# Side-chain edits in a minibinder against a PilZ domain protein

The target was a PilZ domain protein from Geobacteraceae. Its binding site lay across several β-strands and their adjoining loops, where aliphatic and aromatic side chains sat beside polar groups available for hydrogen bonding.

Target sequence: MQNETCNYRDYFHAGQKARVEVSLPEDRVFNDGAIVTSVDDTEIRLRLFRERLPADVHLHQAPLVVRVGVSGNSYRCKGVVLGNLTEEELRVEFVDRVTPEDQREYFRLATEIPVILFNVTAGTAEESGSGGLRVASQDSLPRIVNISGGGLKTETEMAMTCDDIVYATFHLPLSEPKVVPVVAQVMHSETIKHGDGVIYSAGLRFMHINERDRDAIVRFVCNEEIKRIRVCRKDFYSLAGS

Starting binder sequence: SPEEEVKELERKVKSGGTPKDFLLKAIDNMIYILASKIKKTKKGSPEGEKYKRLFFSVLRLLDELKKR

A model of the two together, with the target as the first chain:
Amino acid sequence: MQNETCNYRDYFHAGQKARVEVSLPEDRVFNDGAIVTSVDDTEIRLRLFRERLPADVHLHQAPLVVRVGVSGNSYRCKGVVLGNLTEEELRVEFVDRVTPEDQREYFRLATEIPVILFNVTAGTAEESGSGGLRVASQDSLPRIVNISGGGLKTETEMAMTCDDIVYATFHLPLSEPKVVPVVAQVMHSETIKHGDGVIYSAGLRFMHINERDRDAIVRFVCNEEIKRIRVCRKDFYSLAGS
Amino acid sequence: SPEEEVKELERKVKSGGTPKDFLLKAIDNMIYILASKIKKTKKGSPEGEKYKRLFFSVLRLLDELKKR
Repeated sequence: MQNETCNYRDYFHAGQKARVEVSLPEDRVFNDGAIVTSVDDTEIRLRLFRERLPADVHLHQAPLVVRVGVSGNSYRCKGVVLGNLTEEELRVEFVDRVTPEDQREYFRLATEIPVILFNVTAGTAEESGSGGLRVASQDSLPRIVNISGGGLKTETEMAMTCDDIVYATFHLPLSEPKVVPVVAQVMHSETIKHGDGVIYSAGLRFMHINERDRDAIVRFVCNEEIKRIRVCRKDFYSLAGS
Repeated sequence: SPEEEVKELERKVKSGGTPKDFLLKAIDNMIYILASKIKKTKKGSPEGEKYKRLFFSVLRLLDELKKR
């Protein structure tokens, strides 16, 4: 019987293509493609496509990650090697739940965009806290100081602690302005002196954002960076030609 | 009611019989609804605290669903 922490039977089936990455001693890594040959209540079996397993006894309990595609989406699951049936076949026990592959890297754009912040964890809201006083601190706070498809960095007078959950809303500055609401996790926060007071500089990673909105941010960032590169490149060639 | 809708979402996530894409959309809608309700309530009110608890419950469901 599959335990509650392992849901791999929903994602893995015999005949499915997978990719496997095994962590070996001395920071070595084994990578190959594989086919799932069986899926049981406690383990799966994989047949490797191209590489032969090293004859290293440390394969027992070696950490691994297996990746599969399901319905056009990519998923991964962490596990351990139980053993091998042959040099090309592995027995695997998963030790974690299957998770989406969401390690996309997003280009970051330095910017200044007004933002509305509500720290749900702390219960501080722009309107219900001393929001007028925070807004009246001048200088268009709070504001986004950089943004990407995966997160943003903000400057604010509202205290933020690592792992706080923040609901943020901002207008993406397009020709047709777009309101973007996100739920984000505070990944880091530091204090910066600002005159006689203190502001917080916090990095937020998006936990929830509508995919159309994420795409709009990515396009905005890319378009703005292209504009900046073209201006810089034009200035460079102008000076060089002089 | 938001309580009933969150309870139904919890049931569907636990049962595993509902398509993941449908659940993700339903959770997305609920997140925005609950955030709006929290903002419209007075800080510290019993109603606001109820919506906050539901909001975090939905976030836990989302996390569970993404990890499946």

The 68-residue binder met this site with its second and third helices. Helix 2 lay against target residues F118, Y167, P181 and H208, while helix 3 reached target residues V120, T121, I165, V183, M207 and H208. Every structure and binding outcome described here came from computation rather than experiment. Each mutant was made from the running best and compared with it, beginning with the starting design.

## R68Y

The R68Y mutant, set against the running best, was predicted to be a roughly equivalent binder. Position 68 lay in a loop at the very end of the binder, where neither arginine nor tyrosine made a lasting contact with the target. Exchanging a charge for a ring presumably mattered little there, and R68 was retained.

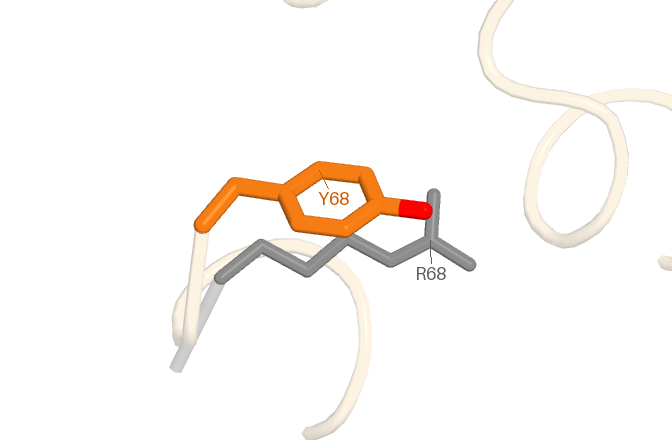
R68Y is shown with the old binder laid onto the new pose, the old side chain gray and the new one orange; target residues, blue in other close-ups, are too distant to be drawn. Throughout, dashed lines are the polar contacts of just the one model drawn; the text counts only contacts that most of the models share.

## L59I

In the prediction, L59I seemed to hurt binding. Binder L59, on helix 3, had rested against target V183, whereas the mutant could not be placed reliably on the target. Isoleucine is the same size as leucine but branches closer to the backbone, which may have spoiled the fit or suited the helix less well. Leucine stayed.

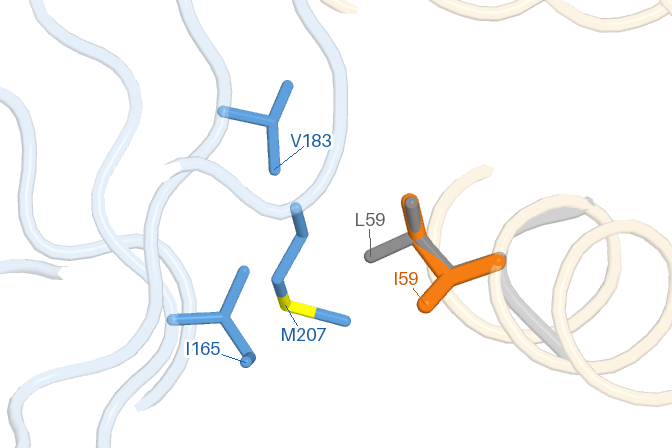
L59I is laid onto the earlier design's pose beside target I165, V183 and M207.

## I31Q

With I31Q, interaction with the target was expected to be essentially unaffected. Binder I31, on helix 2, had leaned on target H208, while glutamine only grazed target V183 and H208. The pose shifted: binder Y32 lost its contacts with target P181 and H208, including a hydrogen bond to the P181 backbone, but binder A35 reached target F118 and binder L59 reached target M207. These gains and losses may have cancelled out. The edit was not kept.

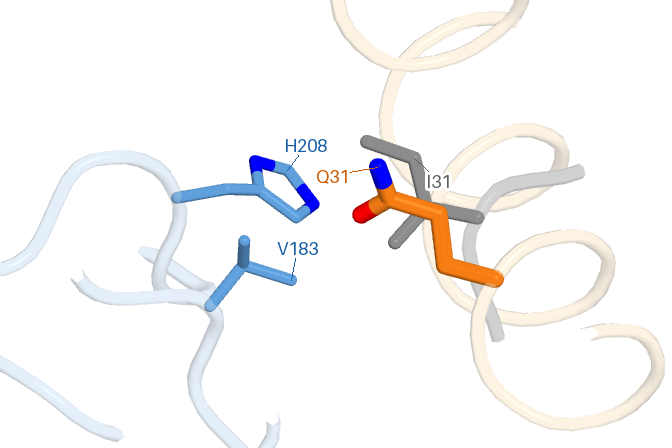
I31Q is shown with target V183 and H208.

## F56V

The F56V mutant was compared with the running best, and its computed binding was found to be inferior. The ring of binder F56, on helix 3, had spanned target V120 and I165. With valine, no dependable bound arrangement emerged. Valine is hydrophobic too, but it was probably too short to bridge these residues, and it is less suited to a helix. F56 was retained.

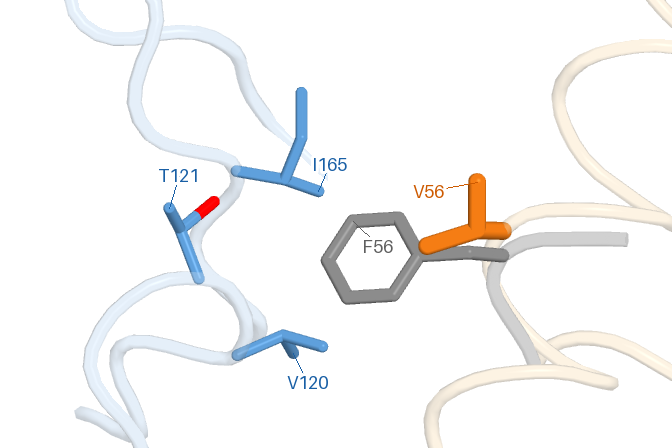
F56V is shown with target V120, T121 and I165.

## F55M

According to the model, the F55M mutant probably bound less strongly. Binder F55, also on helix 3, had covered target V120 and V183, and replacing it left the binder's placement uncertain. A flexible methionine chain may have been a poor substitute for a broad, rigid ring lying over the valines. The starting design remained the running best.

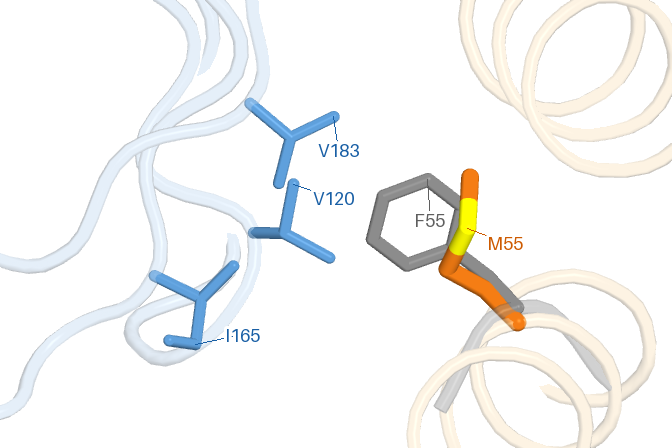
F55M is laid onto the earlier design's pose near target V120, I165 and V183.

## I31F

The model indicated that I31F greatly strengthened the interface. Where isoleucine had met only target H208, phenylalanine lay against both H208 and V183. The pose shifted as well, bringing binder L59 against target I165 and M207. Binder Y32 gave up its packing with target Y167 and P181 and its hydrogen bond to the P181 backbone.

The larger ring plausibly filled space between the target's valine and histidine. I31Q had caused some of the same changes elsewhere without a predicted benefit, which suggested that the ring's own packing was important. I31F was carried forward as the new running best.

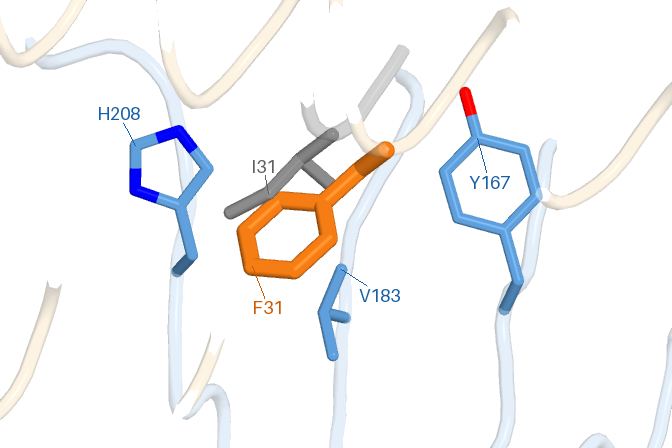
I31F is shown with target Y167, V183 and H208.

## F55L

The F55L mutant, set against the running best, was predicted to be a far weaker binder. Binder F55 had lain over target V120 and V183, but the leucine mutant had no well-defined position on the target. As with methionine, nonpolar character alone appeared insufficient, pointing to a need for the ring's size or flat shape. The edit was discarded.

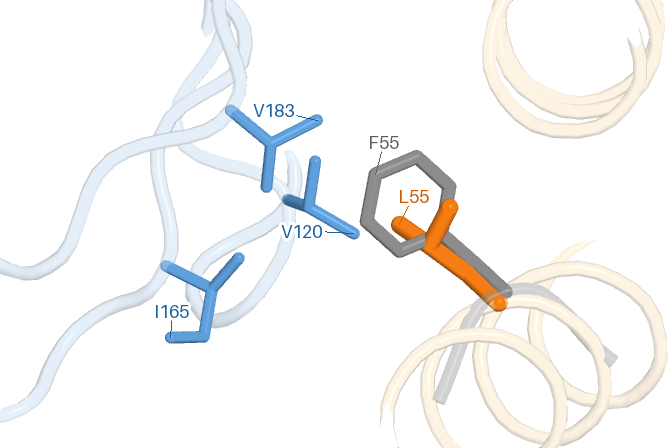
F55L is laid onto the earlier design's pose beside target V120, I165 and V183.

## I38F

As modelled, I38F seemed neutral for binding. Binder I38, on helix 2, had sat against target F118. Phenylalanine kept that partner and extended to target G123. Glycine has no side chain to bury, so the added contact may have been worth little, and pairing the aromatic rings brought no evident advantage. I38 stayed in the running best.

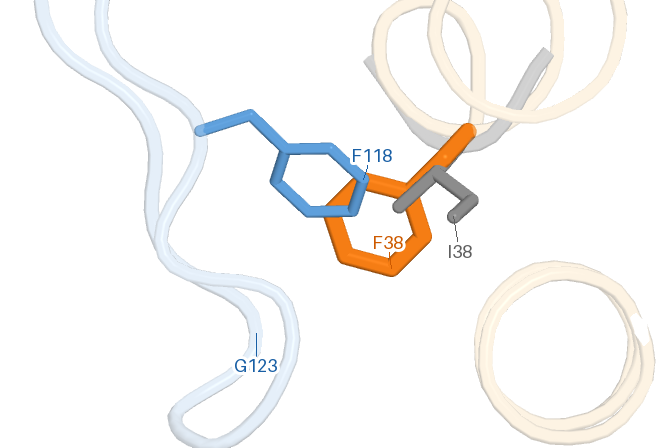
I38F is shown with target F118 and G123, with the old binder laid onto the new pose.

## F55R

With F55R, interaction with the target was expected to be strongly disfavoured. The phenylalanine's packing with target V120 and V183 gave way to a complex that could not be modelled with confidence. Placing a charge among valines would be costly, because it would lose water without gaining a partner. Since the uncharged replacements had also fared worse, loss of the ring was the likely common cause. F55 was kept.

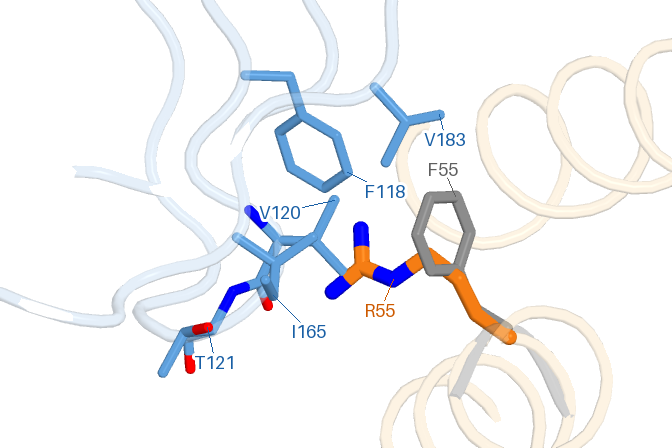
F55R is laid onto the earlier design's pose among target F118, V120, T121, I165 and V183.

## K66H

When the K66H mutant was compared with the running best, its predicted binding was nearly indistinguishable. Binder K66, near the end of helix 3, had formed a hydrogen bond to the backbone of target M207, while histidine made no persistent contact. Water can often replace such a bond at the edge of an interface, which may explain why its loss was tolerated. The edit was not adopted.

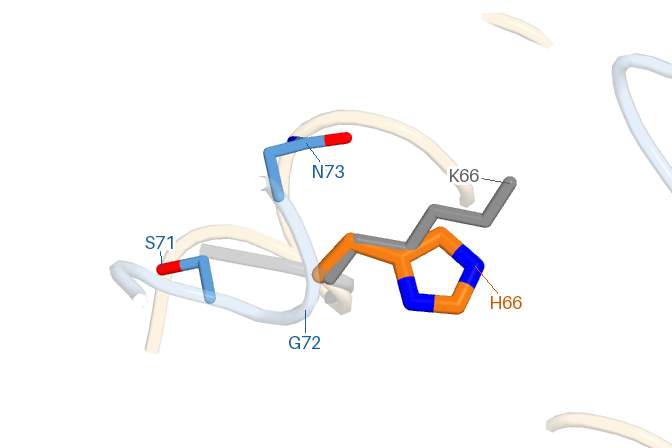
K66H is shown near target S71, G72 and N73, with the old binder laid onto the new pose.

## F31Y

By the model's estimate, the F31Y mutant probably bound much less strongly. Tyrosine met target V183 and H208 just as phenylalanine had, and binder K67 gained a contact with target Y11, so the contacts did not explain the result. One possibility was that the added hydroxyl was crowded or buried without a partner. The smaller, more flexible glutamine, which had matched isoleucine here, might have escaped that problem. F31 was retained.

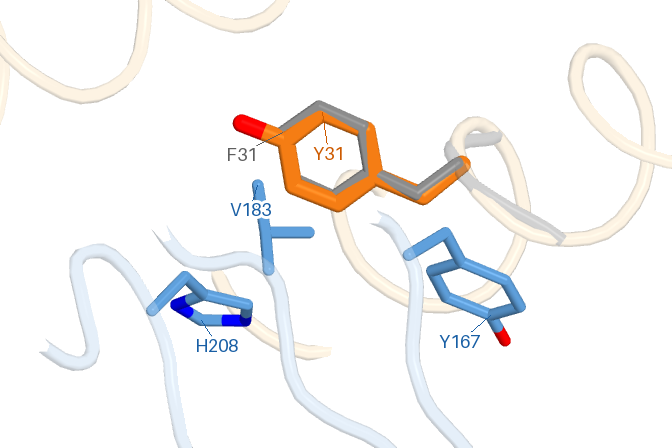
F31Y is shown with target Y167, V183 and H208, with the old binder laid onto the new pose.

## I38M

The model indicated that I38M strengthened the interface. Methionine preserved the isoleucine's contact with target F118 and also reached target V120, although binder K52 lost its own packing with that valine. The unbranched chain could apparently bend toward a hydrophobic surface that neither isoleucine nor phenylalanine had engaged from this position. I38M was carried forward, making the running best I31F/I38M.

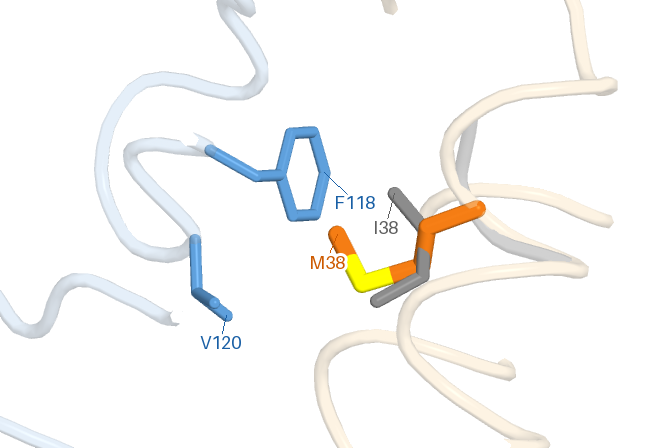
I38M is shown with target F118 and V120, with the old binder laid onto the new pose.

## R68I

The R68I mutant, set against the running best, was predicted to bind about equally well. In this background binder R68 just brushed target S71, and isoleucine found no regular partner. Together with R68Y, this suggested that the terminal side chain contributed little, whether charged, aromatic or aliphatic. The running best was unchanged.

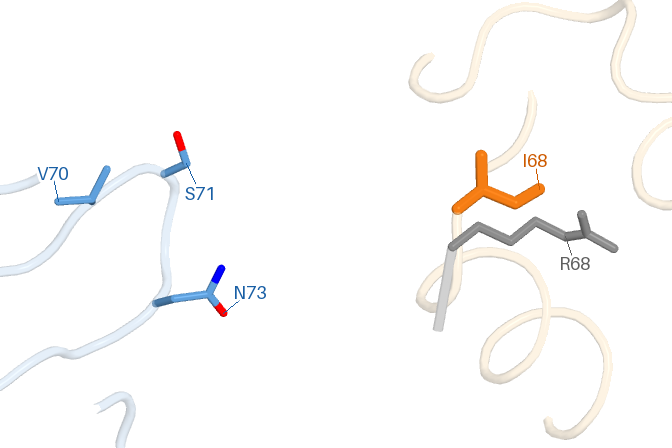
R68I is shown near target V70, S71 and N73.

## L62A

In the prediction, L62A seemed to help binding. Binder L62, on helix 3, had pressed against target H208, which alanine scarcely reached. Elsewhere, binder D28 gained a hydrogen bond to target N210, and binder L59 recovered the contact with target V183 that it had made in the starting design.

Removing bulk may have let the neighbouring residues settle more closely onto the target, and alanine is well suited to a helix. The edit was kept, and the running best became I31F/I38M/L62A.

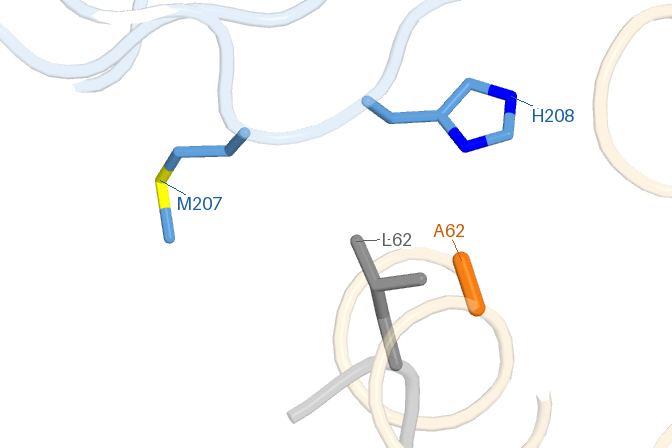
L62A is shown with target M207 and H208.

## A35Y

With A35Y, interaction with the target was expected to be largely unaffected. Binder A35, on helix 2, already sat against target F118 and Y167, and tyrosine engaged the same residues. There appeared to be room for a much larger side chain, but the ring found no new partner. Alanine stayed.

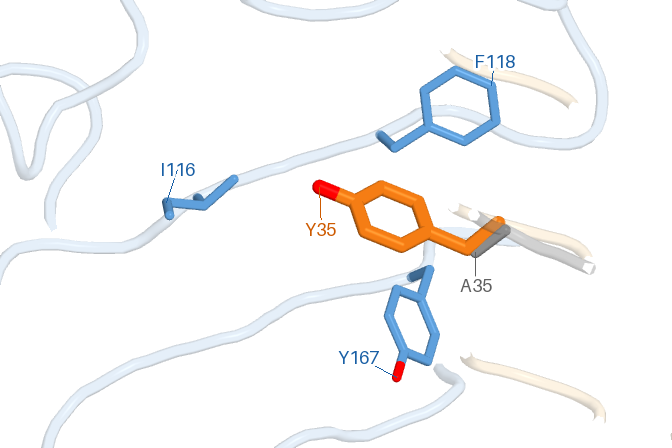
A35Y is shown with target I116, F118 and Y167.

## K52R

The K52R mutant was set against the running best, and its computed binding was found to be about the same. Binder K52, on helix 3, lay along target V120 and T121 in this background and formed a hydrogen bond to the T121 backbone. Arginine kept only the V120 contact. As with K66H, a lysine's bond to the target backbone seemed dispensable. The edit was not carried forward.

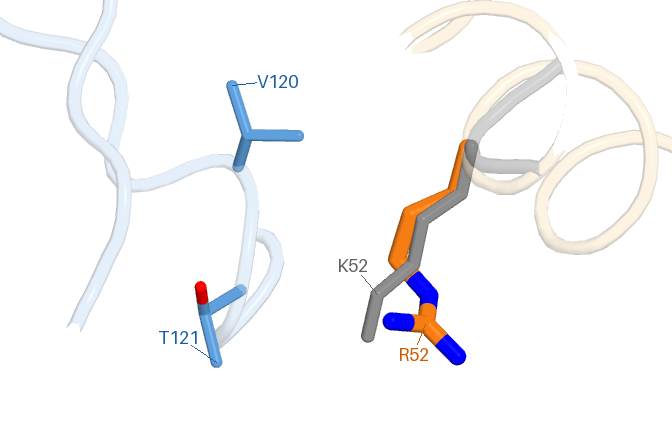
K52R is shown with target V120 and T121.

## The final design and what the target wants

The overall best design was I31F/I38M/L62A. It was predicted to bind far better than the starting design, and its interface was modelled with confidence.

Final binder sequence: SPEEEVKELERKVKSGGTPKDFLLKAIDNMFYILASKMKKTKKGSPEGEKYKRLFFSVLRLADELKKR

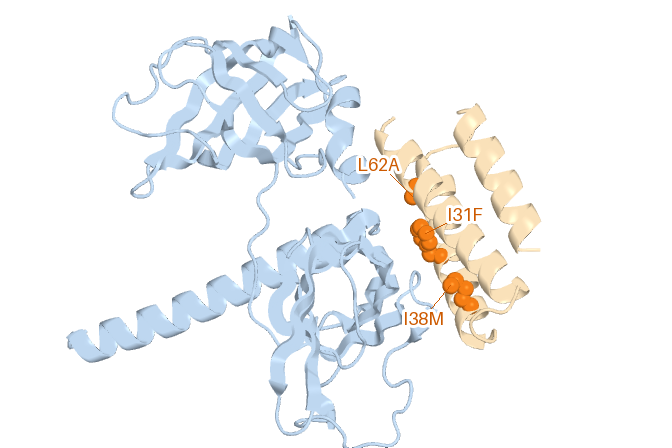
The whole final complex is shown with the target pale blue, the binder pale orange and the side chains changed by I31F/I38M/L62A as orange spheres.

The predictions favoured a closely fitted hydrophobic surface over target F118, V120, I165, Y167, V183 and M207, extending to H208. On binder helix 2, they preferred phenylalanine at position 31, which finally lay against target Y167, V183 and H208, and a flexible methionine at position 38, spanning target F118 and V120. On binder helix 3, they preferred phenylalanines at positions 55 and 56 around target V120, and leucine at position 59 against target I165, V183 and M207. A small side chain was favoured at binder position 62, beside target H208.

Binder D28 formed hydrogen bonds to target H208 and N210, but its contribution was never tested by an edit. The substitutions tried at binder positions 35, 52, 66 and 68 made little predicted difference. The edits to avoid, according to the predictions, all lay in the binder's hydrophobic patch: adding a hydroxyl to F31, replacing the F55 ring with an aliphatic or charged chain, shortening F56 to valine, and moving the branch of L59 toward the backbone.